The target was the sulfur carrier protein FdhD from Oceanospirillales, modelled with this sequence: MPSSSDSFSGYQRQRFNRCREDQPTPTSEVTDTALLVEEIPLTISVNGIAYAVMMVTPVQLDAFVVGFARSEGIIEHINEVRDIVTQKAHSSMGIDSLSVDLVVSPRRLAQFKQRKQTHLGATGCGLCGIESLAQAMPELPLLPASEPIQLSILAPLRQQLSRFQVLGNQTGAVHAALLISPTGDPIICMEDIGRHNALDKIIGYALQHNIALHNHSVLMSSRCSTELVQKAVRVGLSRLIHLASPSTLAVQLAIHYGLTLIHLPKQDAPRIFAQTFKTHSTYAL

The starting design was a minibinder of 66 residues: PSERMRKFLIMLHVFLEKFYPERNKEFVERFGKESDDKEALYKFIIDIYKETGDEGIYRFFEMLLS

Predicted complex (target, then binder):
């Protein structure tokens, strides 16, 4: 068995030649070591059937796979997962990788196989890109009404994420997601090279611990993307909180699905973008 | 090639080697050297998808379009 400590750490030590301001080029005589975040390919299969490959940071992988499967609609509940089998691999081109087989219940496997038989390439528009607003805004269940979040919960959050970022504090190059209870208590921080992976790790943790995400919040170190909004909506998460300003498209999608999107600026009050009642051509404020 | 394209090619290689090894041999021969022929890569992925119906292959197609 190779040492498991490297795959659990999420980083590697890497030598580098230190650049000095008083020298035009680095020299081999001045070397140092940095901690760099791991980024490796992970192939994902469902009961041996090929599904995906993702670049990941190889920590909390069971949570990642469960969360990814949930957000992809492969599973709905943790009791549908029969096993998670992870193996190291080394490619003919010299690439170290991981593979995971997600073993799901017979009912889910049957549904997964039926999904694979759907022929999406029959439409020419699918090959040419998105042709309509409906394709850009997939049909997802609208979120139920959630409790307004108290400003007393939001005020301390602007500074708390760094307290929980283990890999980020060591490497400086990771995205983080912090799960926050309805009462404002931090529950767990997940980190990954990919922001969507960090959120999937949160989703997986929630499923593994029977946490319904209604009235919960996730604080993200990254900018909000349309994919993050859709992923949060798909799993019933009530709120996304970001340290970076969102785009207008992300806000419009969040409002459409009933997701509360919050920006926490460094030097200003929290900004809340929430679903509002819309009547004939009225814009939300 | 861009960092995004490098990651794409690494992921495709690892996926094909695990699930479609004969197609990986073709992939390495045609695209193992630096190439910016995105059209050829697009057609290669489409041909595999047409043969297999594999949702994982379709995801690579979607990545190229984005």
């Amino acid at each position: 068995m190779p040492s498991s400590s490297d795959s659990f750490s999420g980083y590697q030590r890497q030598r580098f030649n230190r650049c000095r301001e008083d020298q035009p080029t680095p020299t081999s005589e001045v070397t140092d070591t940095a901690l760099l975040v791991e980024e490796i390919p992970l192939t994902i299969s469902v009961n041996g059937i090929a599904y995906a490959v993702m670049m990941v940071t190889p920590v909390q992988l069971d949570a990642f796979v469960v969360g990814f499967a949930r957000s992809e609609g492969i599973i709905e509940h943790i009791n549908e997962v029969r096993d998670i089998v992870t193996q190291k691999a080394h490619s003919s081109m010299g690439i170290d990788s991981l593979s995971v087989d997600l073993v799901v219940s017979p009912r889910r496997l049957a549904q997964f196989k039926q999904r694979k038989q759907t022929h999406l390439g029959a439409t020419g528009c699918g090959l040419c890109g998105i042709e309509s607003l409906a394709q850009a805004m997939p049909e997802l269940p609208l979120l139920p009404a959630s409790e307004p979040i108290q400003l007393s919960i939001l005020a301390p959050l602007r500074q708390q994420l760094s307290r929980f970022q283990v890999l980020g504090n060591q490497t400086g190059a990771v995205h983080a997601a912090l799960l926050i209870s309805p009462t404002g208590d931090p529950i767990i921080c997940m980190e990954d090279i990919g922001r969507h992976n960090a959120l999937d790790k949160i989703i997986g943790y929630a499923l593994q611990h029977n946490i319904a995400l209604h009235n919960h919040s996730v604080l993200m170190s990254s900018r909000c993307s349309t994919e993050l909004v859709q992923k949060a909506v798909r799993v019933g998460l009530s709120r996304l909180i970001h340290l970076a300003s969102p785009s207008t498209l992300a806000v419009q999608l969040a409002i459409h699905y009933g997701l509360t999107l919050i920006h926490l600026p460094k030097q200003d009050a929290p900004r809340i973008f929430a679903q509002t009642f819309k009547t004939h051509s009225t814009y939300a404020l | 090639p861009s960092e995004r394209m490098r990651k794409f090619l690494i992921m495709l290689h690892v996926f094909l080697e695990k699930f479609y090894p004969e197609r990986n041999k073709e992939f390495v021969e045609r695209f193992g050297k630096e190439s910016d022929d995105k059209e050829a890569l697009y057609k290669f992925i489409i041909d595999i998808y047409k043969e297999t119906g594999d949702e994982g292959i379709y995801r690579f197609f979607e990545m190229l379009l984005s």

The site lay mostly across the target's strands. The binder's first helix placed Met11, Val14, Phe15 and Phe19 on a patch that included target Pro41, Thr43, Ala50, Ala52 and Val53, while binder His13 and Glu17 hydrogen-bonded to target Ser91 and Ser92. From the fourth helix, binder Phe60 also reached target Val53, and binder Gly56 made a backbone hydrogen bond with target Tyr51. Binder Lys7, Glu55 and Arg59 formed salt bridges with target Glu39, Arg115 and Glu72, respectively.

Every structure here was computed, and every binding outcome is a prediction from those models, not a measurement. Each mutant was compared with the baseline, meaning the best design up to that point.

Changing binder phenylalanine 15 to arginine was evaluated for its effect on binding, and the prediction was strongly unfavorable. The phenylalanine ring had rested on target Ala50, Ala52 and Val53, all small and nonpolar. With arginine, the binder could not be placed reliably on the target at all. A plausible reading is that this patch offered nothing to compensate for burying a positive charge. Phe15 stayed.

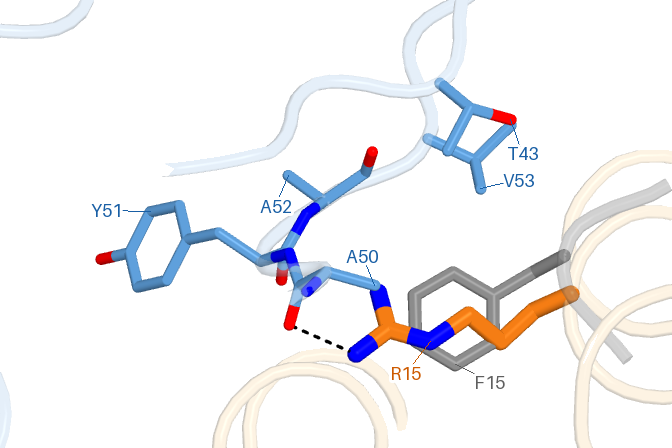
Binder phenylalanine 15 to arginine, with the old side chain in gray, the new one in orange, and target Thr43, Ala50, Tyr51, Ala52 and Val53 in blue. In every panel, a dashed line is a polar contact in that particular model; the discussion ignores those that don't recur across predictions.

In silico, binder glutamate 17 to serine lowered affinity for the target. Glutamate had lain against target Ser91 and hydrogen-bonded to both the side chain and backbone of target Ser92. Serine only grazed those residues, probably because it was too short to span the gap. New contacts elsewhere, including a hydrogen bond from binder Asn24 to target Ser92, did not make up the difference, and the mutation was dropped.

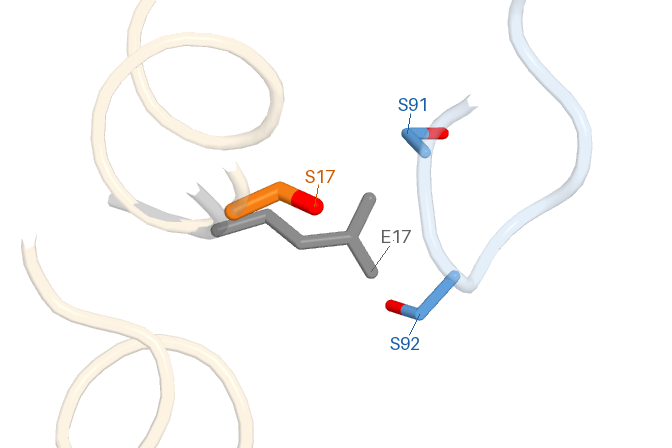
Binder glutamate 17 to serine, beside target Ser91 and Ser92.

When it came to binder glutamate 17 to lysine, predicted binding got worse. Lysine reached the backbone of target His90 but gave up the bonds to target Ser92, and binder His13 moved its own hydrogen bond from target Ser91 to Ser92. A lysine side chain donates hydrogen bonds where glutamate accepts them, so length alone was apparently not enough. The baseline kept Glu17.

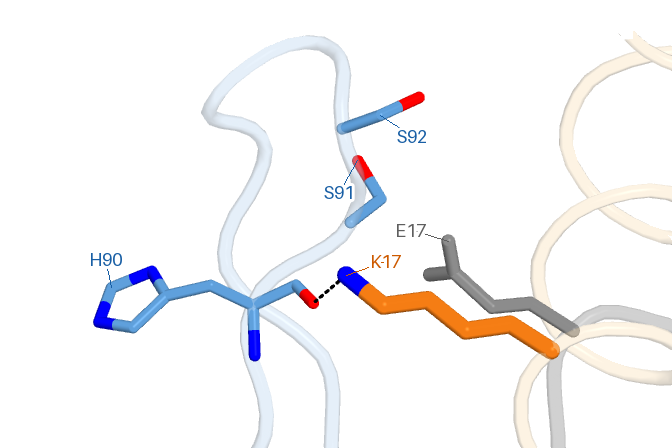
Binder glutamate 17 to lysine, with target His90, Ser91 and Ser92.

Binder tyrosine 42 to phenylalanine seemed not to matter for modelled binding. This third-helix tyrosine had hydrogen-bonded to the backbone of target Leu127. Without the hydroxyl, the ring made no lasting contact with the target. The bond evidently contributed little, as can happen when water serves as an equally good partner. The mutation was not carried forward.

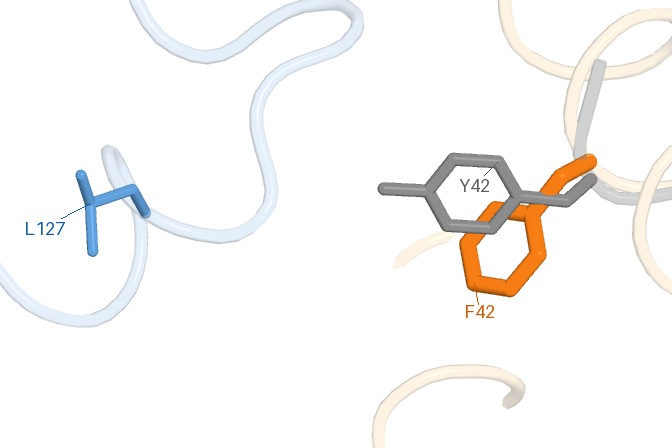
Binder tyrosine 42 to phenylalanine, near target Leu127.

The predicted effect of binder phenylalanine 15 to tyrosine was stronger binding. The ring stayed on target Ala52 and Val53, traded its contact with target Ala50 for one with Tyr51, and gained a hydrogen bond to that residue's backbone. Elsewhere, binder Lys18 picked up target Thr43, while binder Met11 lost target Met54. Tyrosine may have suited the spot because it preserved aromatic packing while offering a hydroxyl to the strand's backbone. This mutant became the baseline.

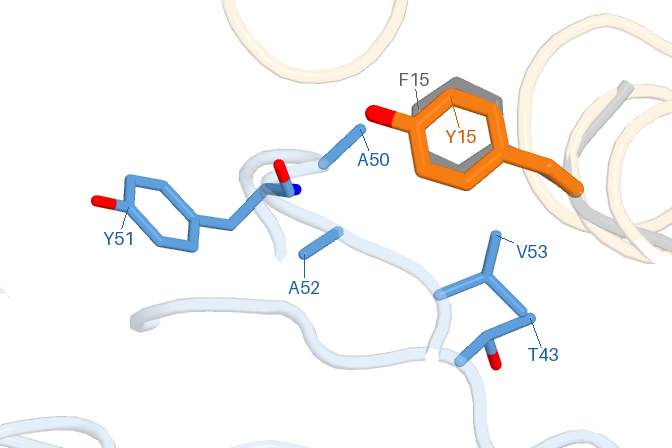
Binder phenylalanine 15 to tyrosine, among target Thr43, Ala50, Tyr51, Ala52 and Val53.

With binder leucine 65 to lysine, the complex was predicted to be about as tight as the baseline. Leucine, near the end of the fourth helix, had no consistent partner on the target, and lysine merely brushed target Leu127 and Ile130. A position so far out on the rim could presumably leave a charge in water at little cost. Leu65 was retained.

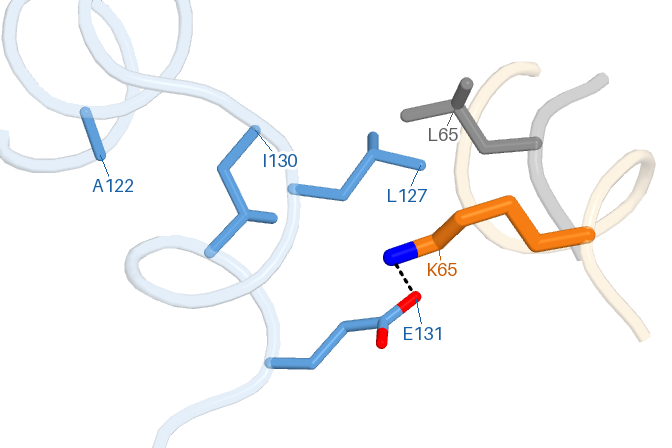
Binder leucine 65 to lysine, with target Ala122, Leu127, Ile130 and Glu131.

Binder glutamate 62 to valine was assessed next, and the computed verdict on binding was neutral. Neither side chain held a contact with the target from this fourth-helix position. Other contacts shuffled: binder Ile10 and Met11 gained target Met55 and Met54, and binder Glu55 regained its salt bridge with target Arg115, while binder Tyr58 left target His119. These shifts brought no net advantage, and the baseline stood.

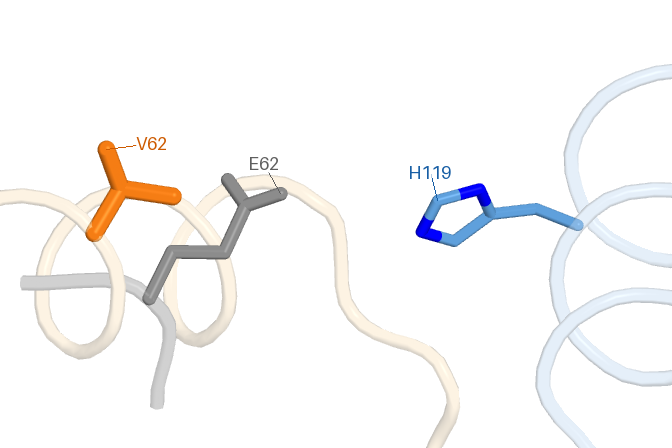
Binder glutamate 62 to valine, shown with target His119.

In silico, binder isoleucine 10 to valine left affinity essentially unchanged. Both branched, nonpolar side chains leaned on target Ile95 from the first helix, so isoleucine's extra carbon appeared dispensable. Binder Tyr58 gained a contact with target Thr123, and the hydrogen bond from binder Tyr15 to target Tyr51 disappeared. That loss without a penalty was a reason not to credit tyrosine's advantage entirely to one bond. Ile10 remained.

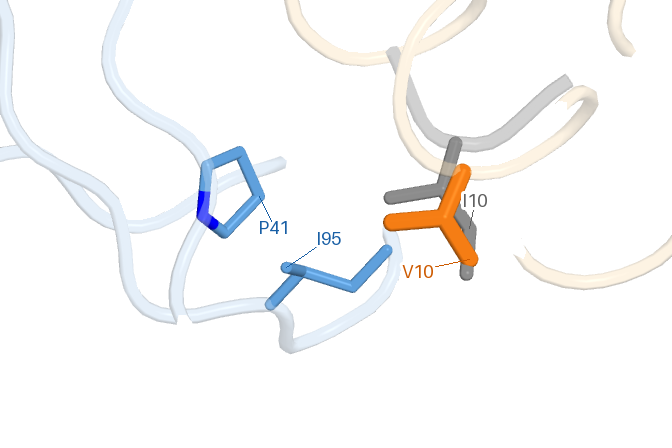
Binder isoleucine 10 to valine, next to target Pro41 and Ile95.

As for binder tyrosine 15 to glutamate, predicted binding got far worse. Tyrosine had covered target Tyr51, Ala52 and Val53, whereas the glutamate mutant yielded no trustworthy bound arrangement. Charges of both signs had now fared badly here, which suggested that the trouble lay in losing the ring and bringing any charge onto a largely nonpolar surface. The mutation was discarded.

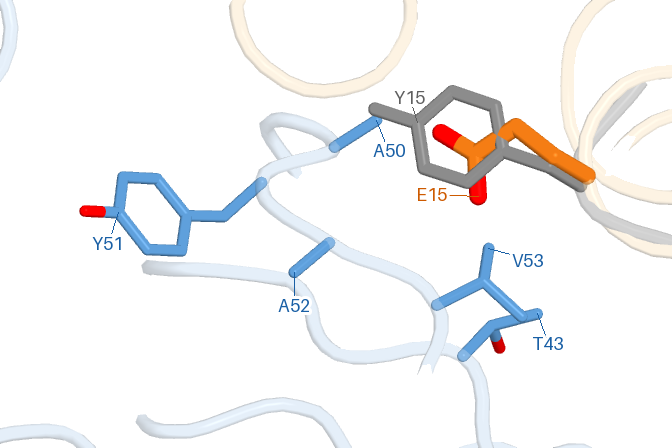
Binder tyrosine 15 to glutamate, with target Thr43 and Ala50 through Val53.

Binder phenylalanine 19 to glutamine seemed to hurt modelled binding badly. This first-helix ring had spanned target Thr43, Ser45 and Ala50, and glutamine kept only the alanine. The binder also shifted on the target, losing the hydrogen bonds from its His13 to target Ser91 and from its Tyr15 to target Tyr51, with Tyr15 bonding to the backbone of target Ala50 instead. Threonine and serine might look like natural partners for an amide, but their small side chains probably formed a shelf better filled by a broad ring. Phe19 was kept.

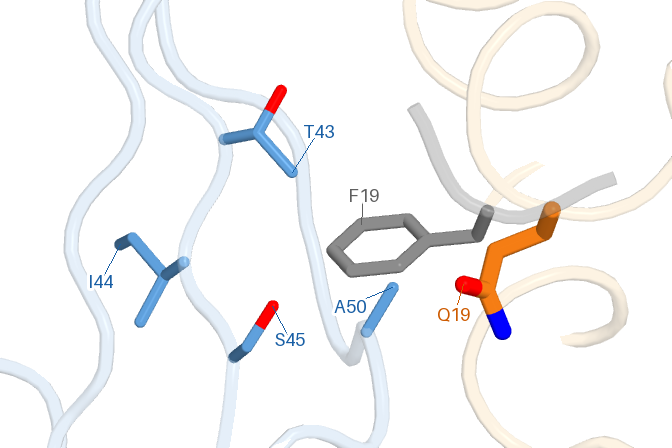
Binder phenylalanine 19 to glutamine, over target Thr43, Ile44, Ser45 and Ala50.

The expected effect of binder tyrosine 58 to threonine was neither stronger nor weaker binding. Tyrosine had touched target His119 from the fourth helix, and the smaller threonine found no regular partner. Binder Tyr15 and Gly56 also lost their hydrogen bonds to target Tyr51. The contacts did not explain why those losses cost so little. The baseline went on with Tyr58.

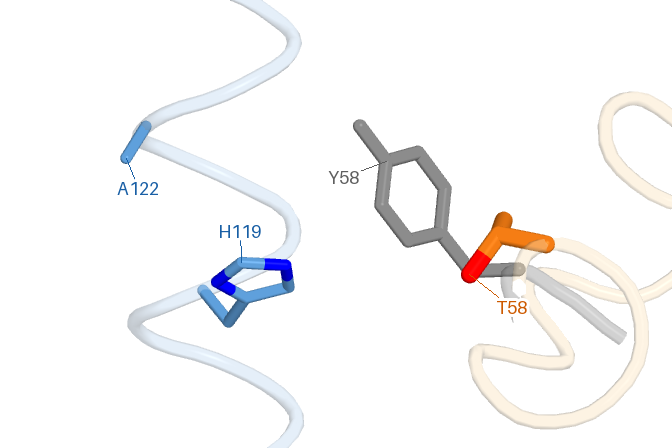
Binder tyrosine 58 to threonine, near target His119 and Ala122.

The complex bearing binder tyrosine 15 to methionine was predicted to be much looser than the baseline. Methionine lay on target Ala50, Ala52 and Val53, the same residues the original phenylalanine had covered, but made no hydrogen bond to target Tyr51. Binder Lys18 and Phe19 both lost touch with target Thr43, although a few contacts formed elsewhere. Being nonpolar was apparently insufficient, perhaps because a flexible chain could not reproduce the flat, rigid face of a ring. Tyr15 stayed.

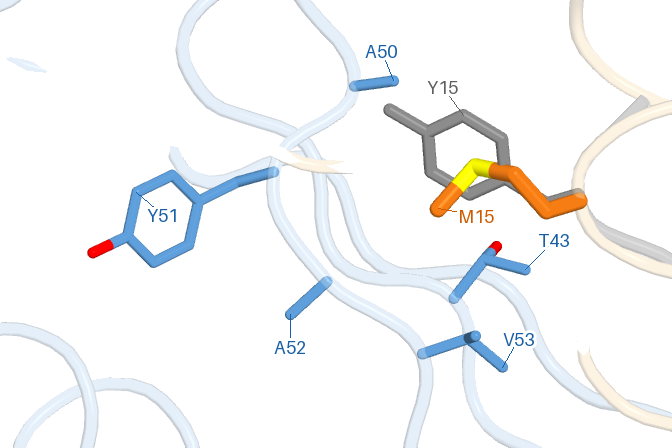
Binder tyrosine 15 to methionine, against target Thr43, Ala50, Tyr51, Ala52 and Val53.

Binder glutamate 17 to lysine was evaluated again, now alongside Tyr15, and the binding prediction was unfavorable. This time lysine rested against target Ser92, but without either of glutamate's hydrogen bonds, and binder His13 again lost its packing against target Ser91. The same result in two backgrounds strengthened the inference that this loop preferred a hydrogen bond acceptor with enough reach. The mutation was set aside.

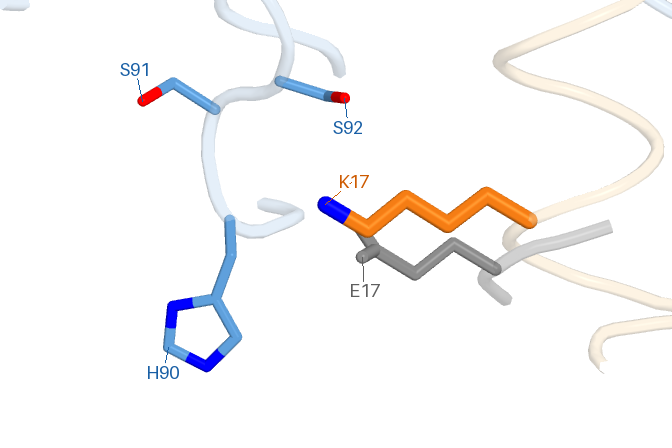
Binder glutamate 17 to lysine, drawn with target His90, Ser91 and Ser92.

In silico, binder tyrosine 15 to valine lowered affinity sharply. In place of tyrosine's packing and backbone hydrogen bond along the target strand, there was no dependable model of the complex to inspect. Valine is short and branches close to the backbone, so it probably could not cover the same surface, and it is also a modest helix former. The baseline was unchanged.

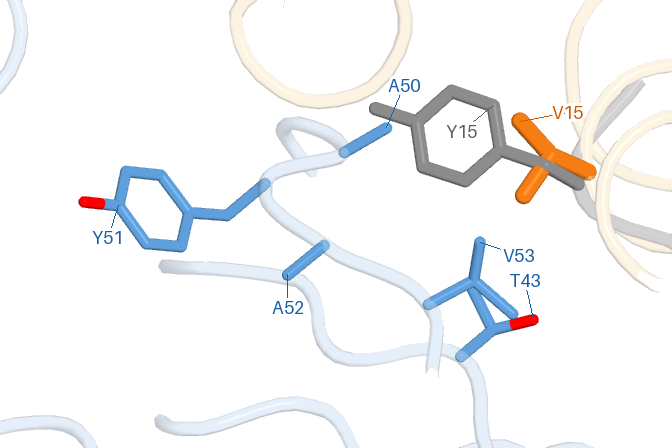
Binder tyrosine 15 to valine, facing target Thr43 and Ala50 through Val53.

When it came to binder glutamate 55 to aspartate, predicted binding stayed about where it was. In the baseline, this fourth-helix glutamate hydrogen-bonded to target His119. Aspartate carried the same charge on a shorter arm and only skimmed target Tyr51, Lys116 and His119. Glu55 had already switched partners between models, which hinted that no single one of its interactions was essential. The mutation was not adopted.

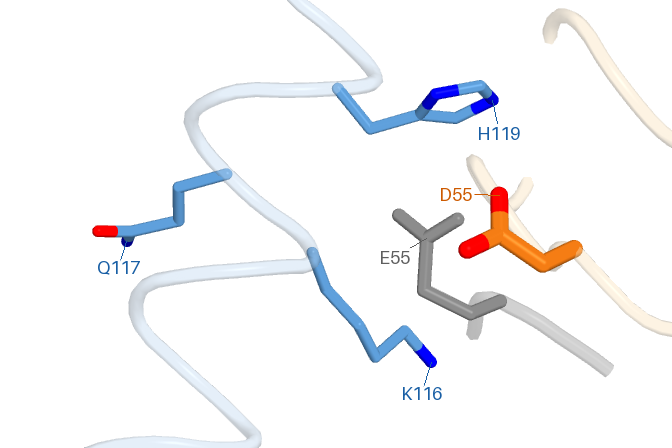
Binder glutamate 55 to aspartate, with target Lys116, Gln117 and His119.

Binder tyrosine 49 to leucine appeared to make little difference to computed binding. On the third helix, tyrosine had leaned against target His119, whereas leucine met target Thr123, one turn along the same target helix. Binder Tyr15 and Glu55 gained packing on target Ala50 and Tyr51, and binder Lys18 lost target Thr43. One modest contact seemed to have substituted for another, and Tyr49 was retained.

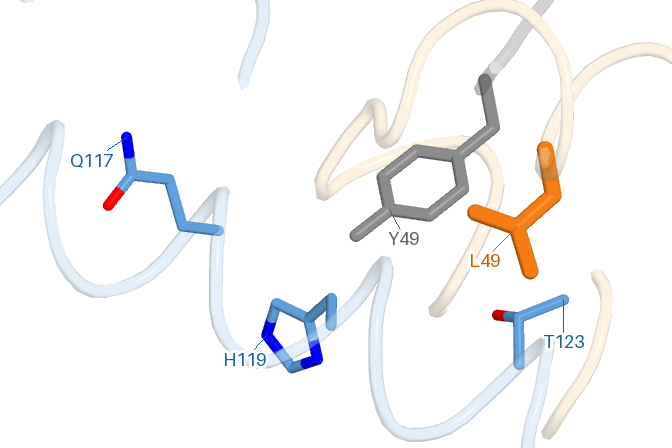
Binder tyrosine 49 to leucine, alongside target Gln117, His119 and Thr123.

The predicted effect of binder phenylalanine 60 to leucine was stronger binding. Both side chains sat against target Val53, so the direct contact did not explain the gain. Elsewhere, binder Met11 recovered target Met54, and binder Tyr49 gained a hydrogen bond to target His119 and packing on Thr123. Binder Lys18 let go of target Thr43 and Ser99, and binder Tyr58 of target His119. The smaller leucine may have let the helices settle differently while keeping the valine covered. This mutation was kept.

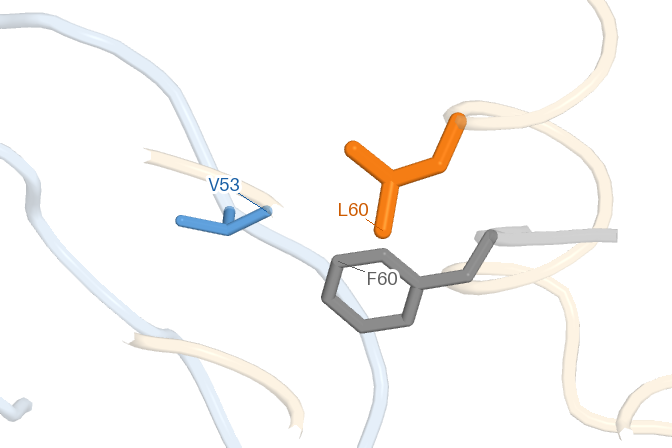
Binder phenylalanine 60 to leucine, beside target Val53.

The best design overall combined phenylalanine 15 to tyrosine with phenylalanine 60 to leucine. It was predicted to bind far better than the starting design, and its interface was modelled with confidence.

Its sequence was: PSERMRKFLIMLHVYLEKFYPERNKEFVERFGKESDDKEALYKFIIDIYKETGDEGIYRLFEMLLS

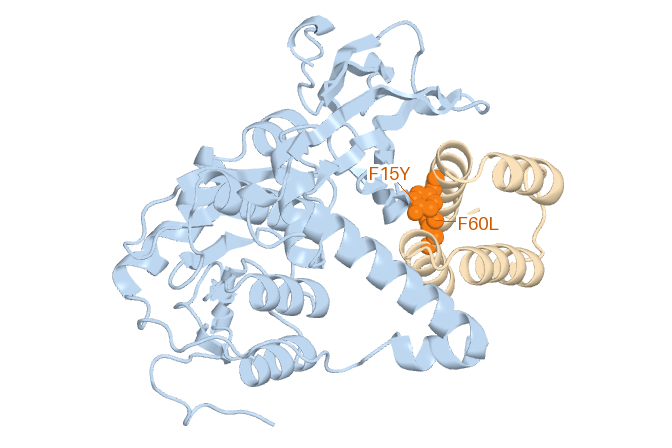
The whole final complex, with the target in pale blue, the binder in pale orange, and the changed binder side chains, Tyr15 and Leu60, as orange spheres.

Taken together, the predictions favored a binder whose first helix laid two aromatic rings across the target's strands. At binder position 15, tyrosine did best, covering target Tyr51, Ala52 and Val53 with a hydroxyl available to the backbone. Phenylalanine was workable, while arginine, glutamate, methionine and valine each brought a large predicted loss. At binder position 19, phenylalanine was much preferred to glutamine over target Thr43, Ser45 and Ala50. Binder position 17 did better with glutamate, hydrogen-bonded to target Ser92, than with serine or lysine, and position 60 did better with leucine than phenylalanine against target Val53.

The final interface also included nonpolar packing by binder Met11 and Val14 and salt bridges from binder Lys7 and Arg59, though no mutant tested those residues. Binder positions 10, 42, 49, 55, 58, 62 and 65 each tolerated the one substitution tried. What the predictions argued against was replacing either first-helix ring with a charged, flexible or small side chain, or giving up the acceptor that reached target Ser92.